The binder covers an acidic face of barstar from Crossiella, an inhibitor of the ribonuclease barnase. On this face, a loop and neighboring helices display aspartates and a glutamate around two tyrosines and a few aliphatic side chains. All structures and binding effects described here are computed, and none has been measured.

Target sequence: MTPVEHVVDGSTLRTGRAALAAFAEALSFPDYFGGNLDALYDCLTDLSWLPAVEHHVHWTHAEVLRRNDPDAFAGISEVLADAVAANPLLTVRVTA

Starting design, an 81-residue minibinder: NEEEMKKKAKELAKILNEEDLNEVRKAIQRLQNANYKLNRLRKKAKEAGLSEEVIQALSDAIEEVKVAKKFLVAVLEEAKQ

Computed backbone of the complex, before any changes:
């Protein structure tokens, strides 16, 4: 089964709110997404609205958030690591 | 089973107005919060070397949260039809 590739373009994501919205858009999160770290974790460990295949997420230009909102960058990074550990169909690559 | 869950969700959805559906969405969001908090507690319990019985109790709690969320999501889905 062919993995699905998702790109989160971080080049303009300067706040945690913007970054969370970008993840929701890239992965088609459902309407009940609460726009916070707990909701991000929950949706990343679910993905039932997507095909039952591997999902590869590439967050590009992640330094933009790290530089502009370092607490949000740290929180999102921790959630991503926890979600990848909990969901064998999910991989995440983060590049500057 | 999933068929029985969908039938129950459909029956409930038939009597819900928009205010009720907003409460369902809020309940789903509370369950999302519980899911991650329980995951963090389980991670902490593993790192502290607690017994497999404690780890399993936390895993069981996570599964119960997931089941509750799945039902409420089904209610929202049936209400859209």
């Amino acid at each position: 089964m062919t993995p699905v590739e998702h790109v989160v373009d971080g080049s303009t994501l300067r706040t945690g709110r913007a970054a969370l919205a970008a993840f929701a858009e890239a992965l088609s999160f459902p309407d009940y997404f609460g726009g916070n770290l707990d909701a991000l974790y929950d949706c990343l460990t679910d993905l039932s609205w997507l095909p039952a295949v591997e999902h590869h997420v590439h967050w590009t230009h992640a330094e933009v958030l790290r530089r502009n909102d370092p607490d949000a960058f740290a929180g999102i990074s921790e959630v991503l690591a926890d979600a990848v550990a909990a969901n064998p169909l999910l991989t995440v690559r983060v590049t500057a | 089973n999933e068929e029985e869950m969908k039938k129950k969700a459909k029956e409930l959805a038939k009597i819900l107005n928009e205010e009720d559906l907003n409460e369902v969405r809020k309940a789903i969001q509370r369950l999302q919060n519980a899911n991650y908090k329980l995951n963090r507690l389980r991670k902490k319990a593993k790192e502290a070397g607690l017994s497999e019985e404690v780890i399993q109790a936390l895993s069981d709690a996570i599964e119960e949260v997931k089941v509750a969320k799945k039902f409420l999501v089904a209610v929202l889905e049936e209400a859209k039809q």

The binder's second helix supplies most of the starting interface. Its Y36 lies against target D38, Y41, V79 and D82, while its K37, R40 and K43 form salt bridges with target D38, E78 and D82, respectively. From the third helix, K69 pairs with target D42 and D46, and K80 with target D31. Binder I28 and V73 rest against Y32 in the target's loop. Every replacement is made in the binder, on the running best, which at first is the starting design.

## Trial 1: Position 43

K43->R, in the second helix, is inferior by the score to the starting design and is dropped. Lysine and arginine both form a salt bridge with target D82, so the contacts do not explain the difference. Preserving a charge pair does not guarantee an equivalent design.

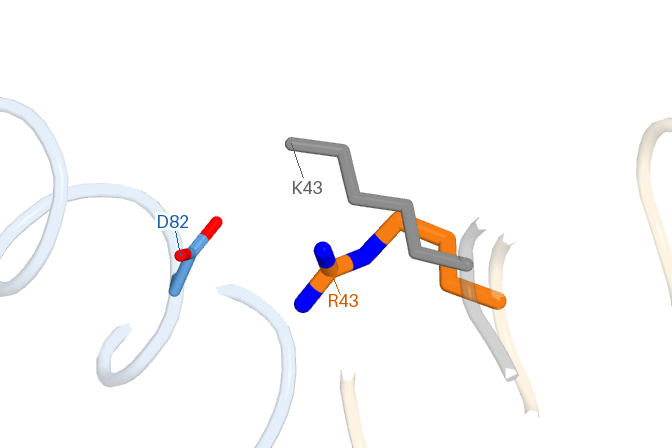
K43->R beside target D82, with the old side chain in gray, the new one in orange and the target in blue. The close-ups each come from a single predicted structure, whose polar contacts are dashed; the text goes by what most predictions agree on, which may be fewer bonds.

## Trial 2: Position 25

R25->K, earlier in the same helix, is superior by the score and enters the running best. The arginine has no stable partner, whereas lysine forms a salt bridge with target D31. Binder L76 also settles against target Y32. A better hold on this loop probably accounts for the predicted gain.

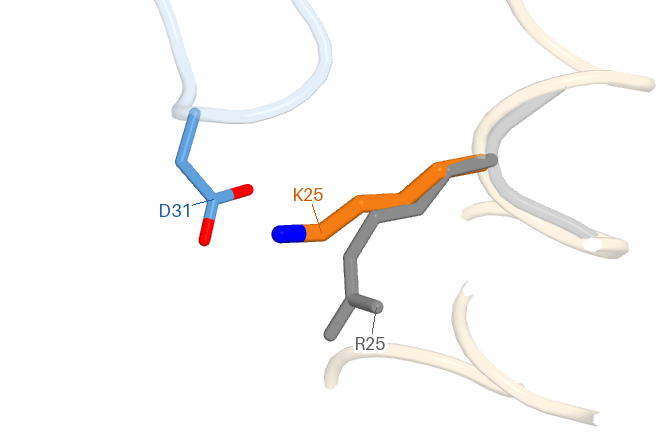
R25->K beside target D31.

## Trial 3: Positions 36 and 39

Together, Y36->W and N39->H give a design that is superior by the score, and both are carried forward. Tryptophan keeps the tyrosine's packing against target D38, Y41 and V79 and its hydrogen bond to D82, while the larger ring system reaches L37 and E78. Histidine preserves the asparagine's hydrogen bond and packing with target Y41, and now lies against D82 as the tyrosine did.

Nearby contacts shift: binder Q32 gains a hydrogen bond to the backbone of target G34, and binder N33 loses one to target D38. Broader aromatic coverage plausibly helps, although the credit cannot be divided between the replacements.

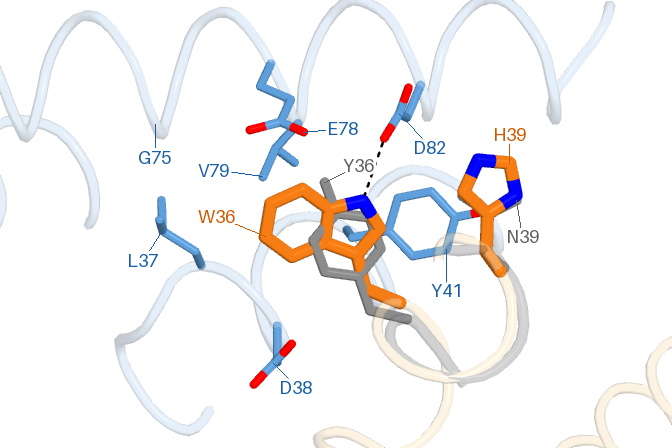
Y36->W and N39->H among target L37, D38, Y41, E78, V79 and D82.

## Trial 4: Position 59

S59->D leaves the score essentially unchanged and is not kept. Neither side chain engages the target from this site in the third helix. A hydrogen bond appears between binder N35 and target T45, without evident benefit.

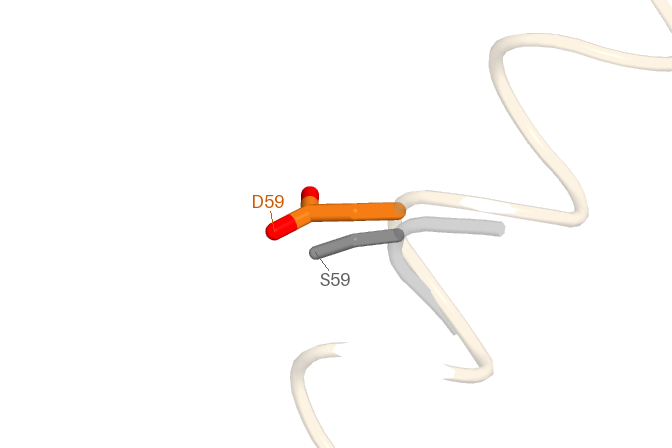
S59->D, with no target residue close enough to draw.

## Trial 5: Positions 33 and 76

The pair N33->Q and L76->E is inferior by the score, so the running best stands. Asparagine fits against target D38, which the longer glutamine only grazes. In the third helix, a leucine that brushes target D31 gives way to a carboxylate close to that acid. Looser packing, charge repulsion or both could be responsible.

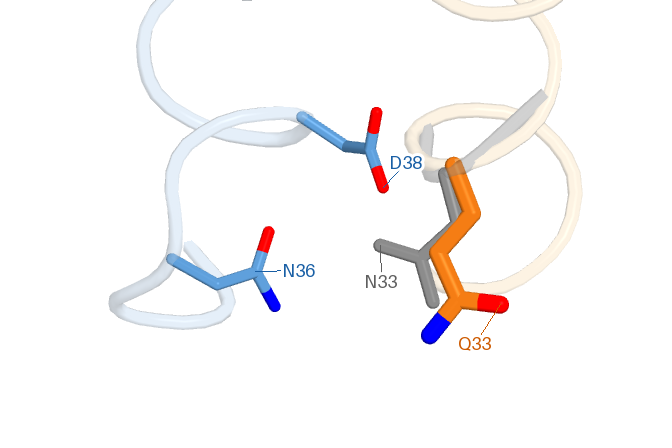
N33->Q near target N36 and D38.

## Trial 6: Position 40

With R40->D, the design is far inferior by the score and is discarded. In the running best, R40 makes only glancing contact with target E78 and D82, yet the aspartate variant cannot be placed reliably on the target. The likely cause is charge reversal beside these acids, since electrostatic forces act beyond the range of direct contact.

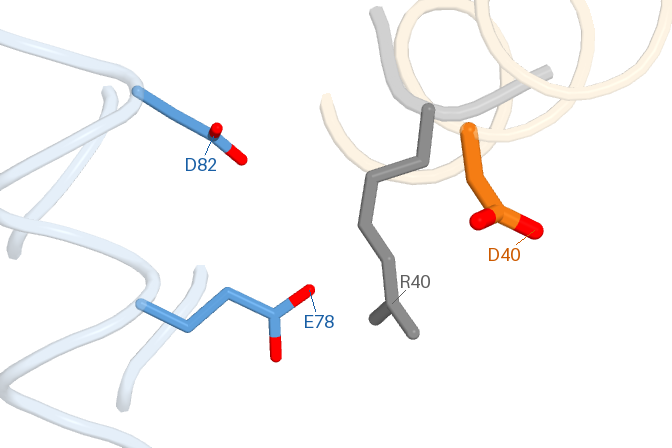
R40->D near target E78 and D82, with the variant laid onto the earlier design's pose.

## Trial 7: Positions 36 and 43

W36->L combined with K43->H is far inferior by the score, and neither is retained. Leucine still meets target D38 and Y41, but gives up the packing with L37, E78 and V79 and cannot hydrogen-bond to D82. Histidine, shorter than lysine and mostly uncharged, loses the salt bridge to target D82. Binder R40 pairs with that aspartate instead, which apparently does not offset the combined losses.

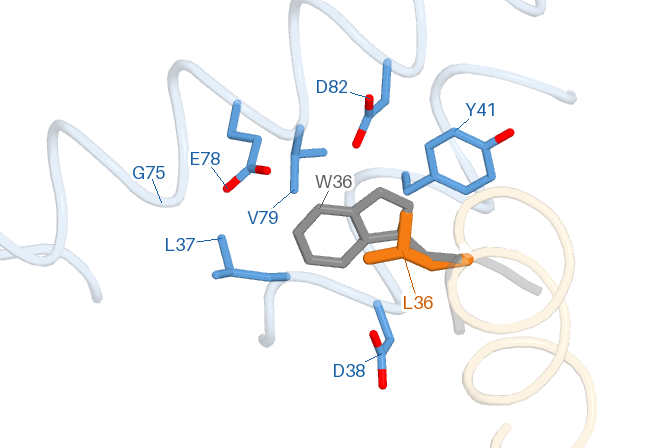
W36->L among target L37, D38, Y41, E78, V79 and D82.

## Trial 8: Positions 32 and 36

The design carrying Q32->K and W36->R is far inferior by the score and is set aside. Binder Q32 ordinarily lies against target A39 and D42, hydrogen-bonding to D42 and the backbone of G34, while W36 spreads across the target's helices. The variant has no dependable pose, so its contacts are unknown. Even on an acidic surface, added positive charge seems a poor substitute for such close fits.

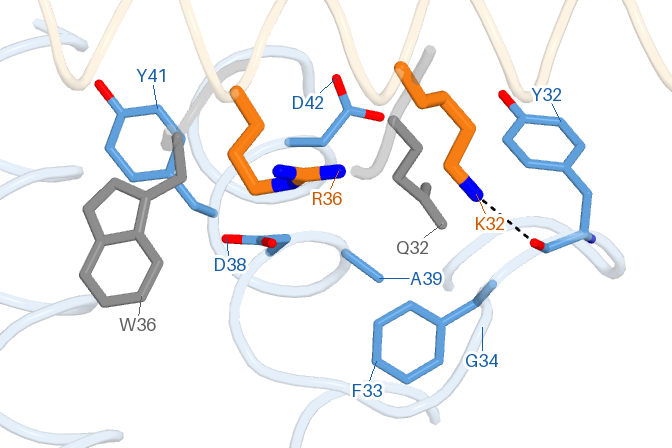
W36->R and Q32->K with target Y32, G34, D38, A39, Y41 and D42.

## Trial 9: Positions 33 and 69

N33->D with K69->M is far inferior by the score, leaving the running best in place. The first replacement puts an acid where asparagine meets target D38. The second removes the charge that pairs with target D42 and D46. No trustworthy arrangement of the complex emerges, but both changes would be expected to worsen the electrostatic match.

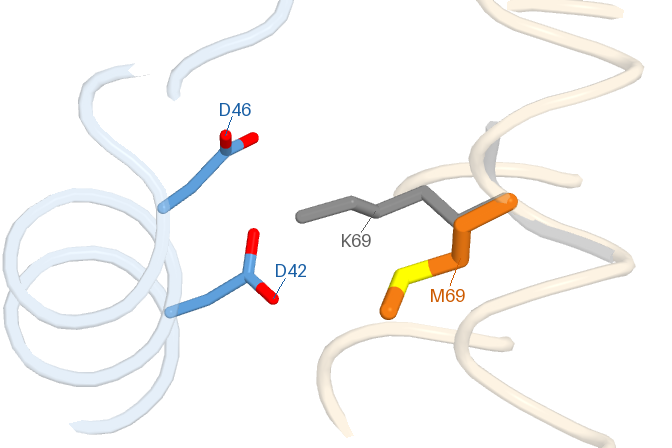
K69->M near target D42 and D46, with the variant superimposed on the earlier design's pose.

## Trial 10: Positions 25 and 36

Combining K25->R and W36->F makes the design far inferior by the score, and both are dropped. Lysine at this stage rests against target Y32, whereas arginine forms a salt bridge with D31, so that bridge is not unique to lysine. Phenylalanine retains target D38, Y41 and V79 but loses L37, E78 and the hydrogen bond to D82.

Among other shifts, binder H39 gains a hydrogen bond to target D82, and binder K37 loses its salt bridge with target D38. The smaller ring may contribute to the decline, but this trial does not isolate it.

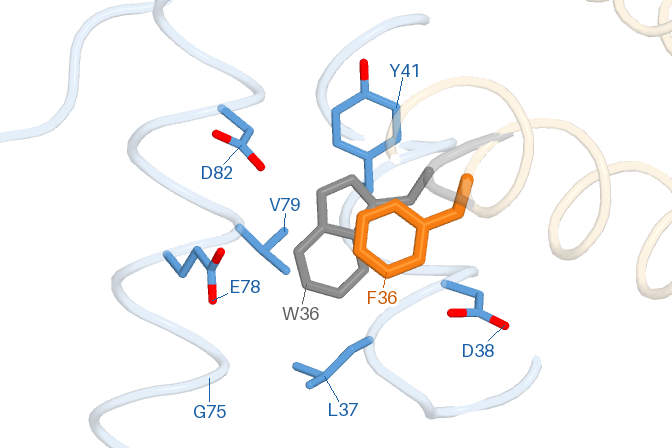
W36->F among target L37, D38, Y41, E78, V79 and D82.

## Trial 11: Positions 25 and 80

K25->V and K80->D are jointly inferior by the score and are not adopted. The short valine scarcely reaches target Y32, against which the lysine lies. Aspartate at binder position 80 forfeits the salt bridge to target D31 and finds no other partner. Both changes plausibly loosen the modelled grip on the loop.

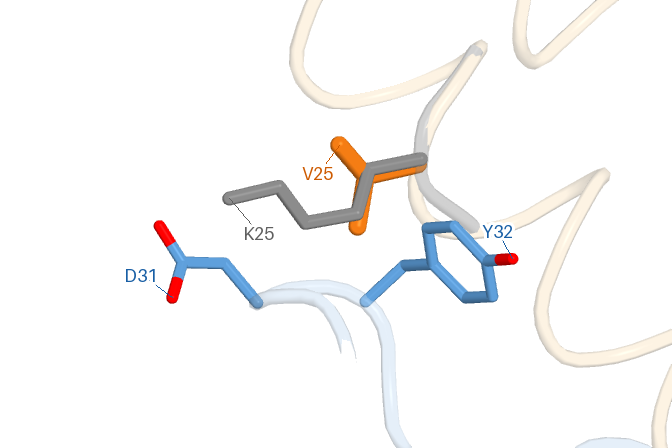
K25->V beside target D31 and Y32.

## Trial 12: Position 33

N33->G proves inferior by the score, and asparagine stays. Without a side chain, the position loses nearly all contact with target D38, as it does with glutamine in trial 5. That loss may explain the result, along with glycine's general tendency to destabilize helices.

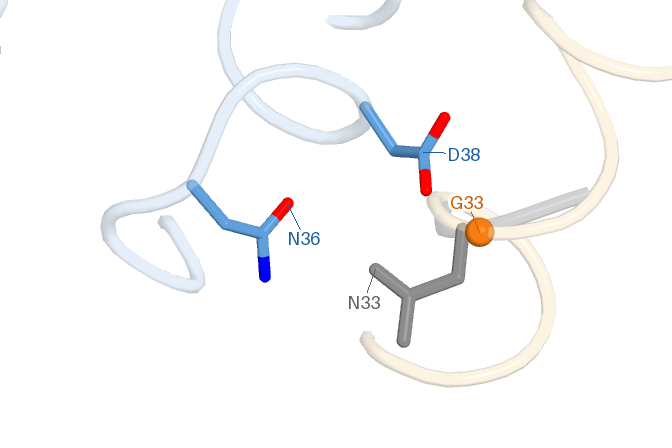
N33->G near target N36 and D38.

## Trial 13: Positions 43 and 73

The variant with K43->I and V73->A is inferior by the score and goes no further. Isoleucine cannot maintain the salt bridge to target D82, and alanine only skims target Y32, where valine fits closely. The losses fall at opposite ends of the interface, and their separate costs are unknown.

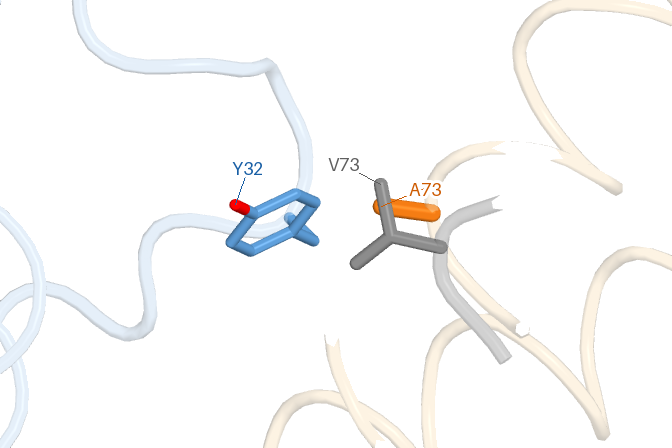
V73->A beside target Y32.

## Trial 14: Position 63

E63->Q is about level with the running best by the score and is not kept. Removing a negative charge might seem useful against an acidic target, but neither residue makes lasting contact from this part of the third helix. New contacts elsewhere, from binder Q32 to target Y32 and binder N35 to target T45, bring no clear advantage.

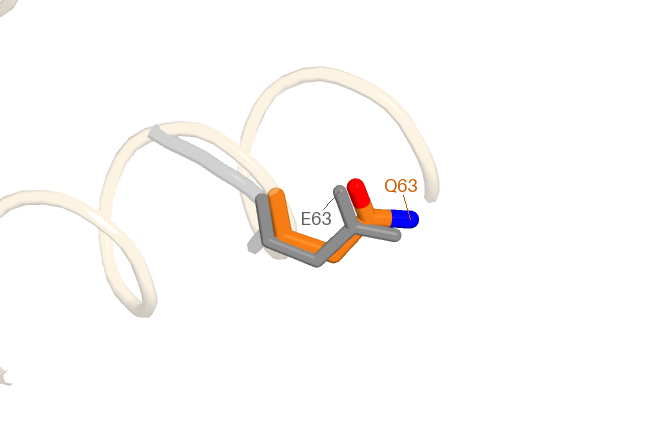
E63->Q, with no target residue near enough to show.

## Trial 15: Positions 35 and 40

Taken together, N35->F and R40->Q are far inferior by the score, and the running best is retained. Phenylalanine lies against target Y41 and D42 but cannot supply the asparagine's hydrogen bond to D42. Glutamine, like arginine, just brushes target E78, but it carries no charge. Covering a carboxylate with a nonpolar ring and removing a nearby cation could each be costly.

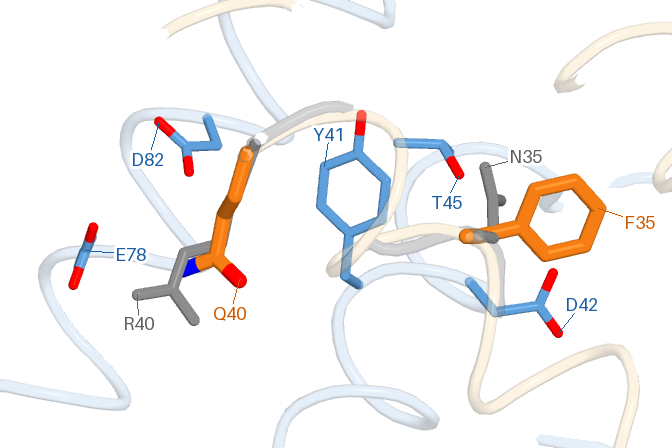
N35->F and R40->Q with target Y41, D42, T45, E78 and D82.

## Trial 16: Position 56

Q56->E makes no appreciable difference to the score, so glutamine remains. Neither residue holds a contact with the target. As at binder position 59, an added acid appears to be tolerated away from the interface.

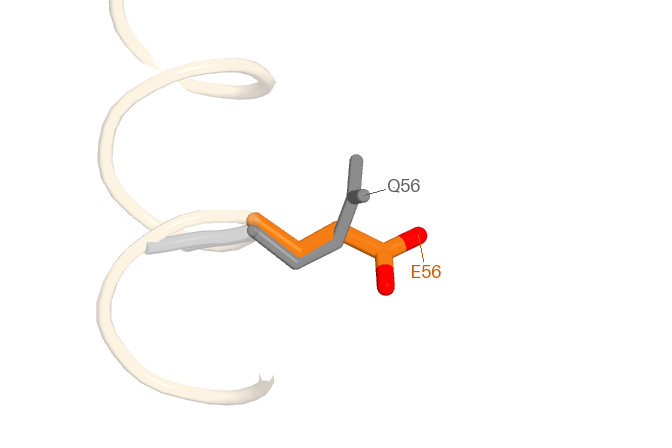
Q56->E, with no target residue within drawing range.

## Trial 17: Positions 28 and 33

I28->M alongside N33->Y is far inferior by the score, and neither is carried forward. Methionine still meets target Y32, and tyrosine still meets target D38. The losses lie with their neighbors: binder K25 leaves target Y32, and binder Q29 and Q32 lose their hydrogen bonds to the backbone of target Y32 and G34. The new shapes may shift the helix out of alignment with the loop.

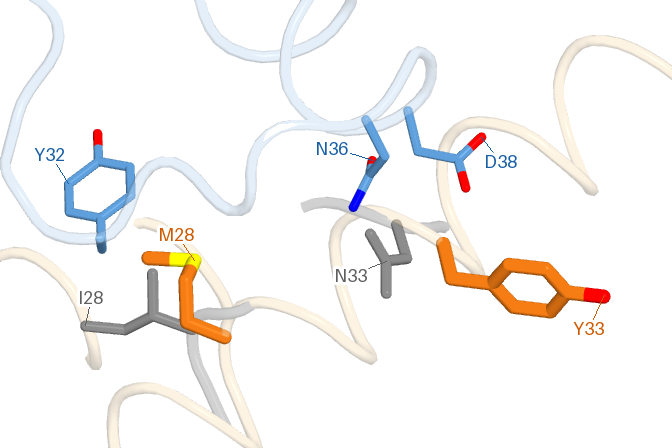
N33->Y and I28->M with target Y32, N36 and D38.

## Trial 18: Positions 39 and 68

H39->F together with A68->E is superior by the score, and the pair joins the running best. Phenylalanine gives up the histidine's hydrogen bond to target Y41, keeps the packing against Y41 and D82, and extends to A86. Binder position 68 has no persistent target contact as either alanine or glutamate. The contacts suggest wider nonpolar packing as the cause, although neither replacement is tested alone.

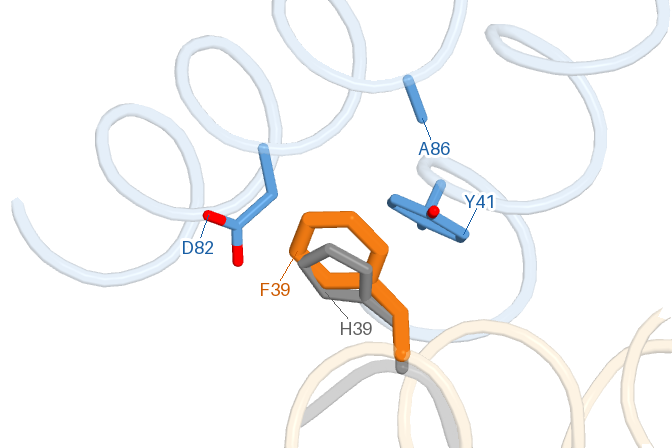
H39->F beside target Y41, D82 and A86.

## Trial 19: Position 36

On its own, W36->F is inferior by the score, and tryptophan is retained. Phenylalanine again keeps target D38, Y41 and V79 while losing L37, E78 and the hydrogen bond to D82. Contacts rearrange elsewhere, with binder K25 gaining a salt bridge to target D31 and binder N35 parting from target Y41. This isolated replacement suggests that the indole's breadth, its NH donor or both matter beyond aromatic character alone.

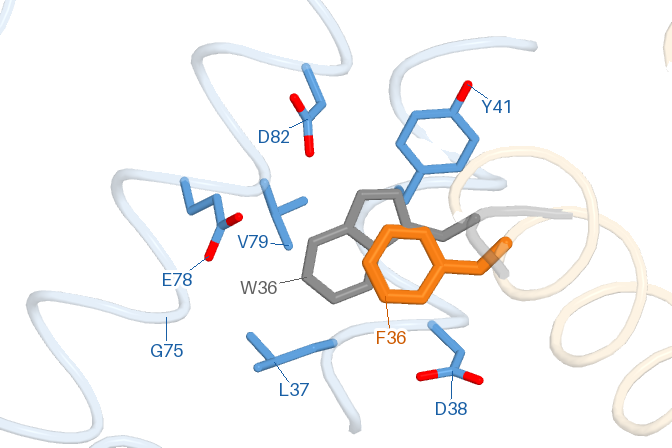
W36->F with target L37, D38, Y41, E78, V79 and D82.

## The resulting design

The overall best is the design from trial 18, which is far superior by the score to the start and has a confidently predicted interface. It carries R25->K, Y36->W, N39->F (by way of histidine) and A68->E.

Final sequence: NEEEMKKKAKELAKILNEEDLNEVKKAIQRLQNANWKLFRLRKKAKEAGLSEEVIQALSDAIEEVKVEKKFLVAVLEEAKQ

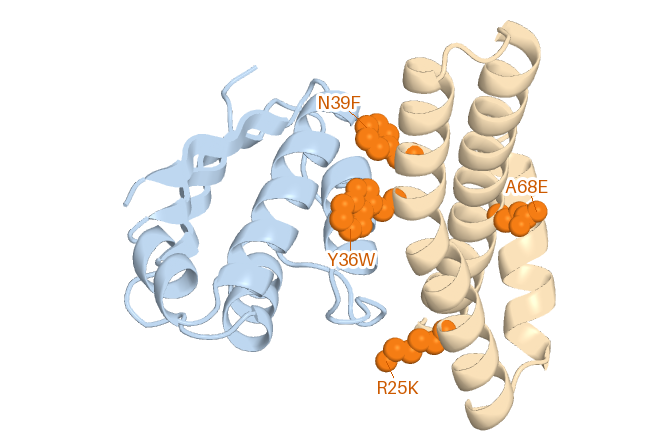
The whole final complex, with the target in pale blue, the binder in pale orange and the side chains that differ from the start as orange spheres.

## What this target wants

The predictions favor an aromatic center on the binder's second helix. Tryptophan is preferred at position 36, where it spans target L37, D38, Y41, E78 and V79 and hydrogen-bonds to D82. Phenylalanine at position 39 accompanies it in the best design, covering target Y41 and reaching A86.

Around this center, they favor positive charges facing the target's acids. In the final model, binder K37 and R40 pair with target D38, K43 with D82, K69 with D42 and D46, and K80 with D31. Lysine is preferred to arginine at binder positions 25 and 43. Neutral amides at 29, 32 and 35 provide hydrogen bonds, a compact asparagine suits 33, and binder K25, I28 and V73 gather around target Y32.

The predictions disfavor acids facing the target's acids, most clearly at binder position 40, as well as smaller side chains at 36 and glycine at 33. Paired replacements also caution against removing salt bridges or adding bulky rings at 33 and 35. Charge changes at binder positions 56, 59 and 63, away from the interface, have little effect on predicted binding.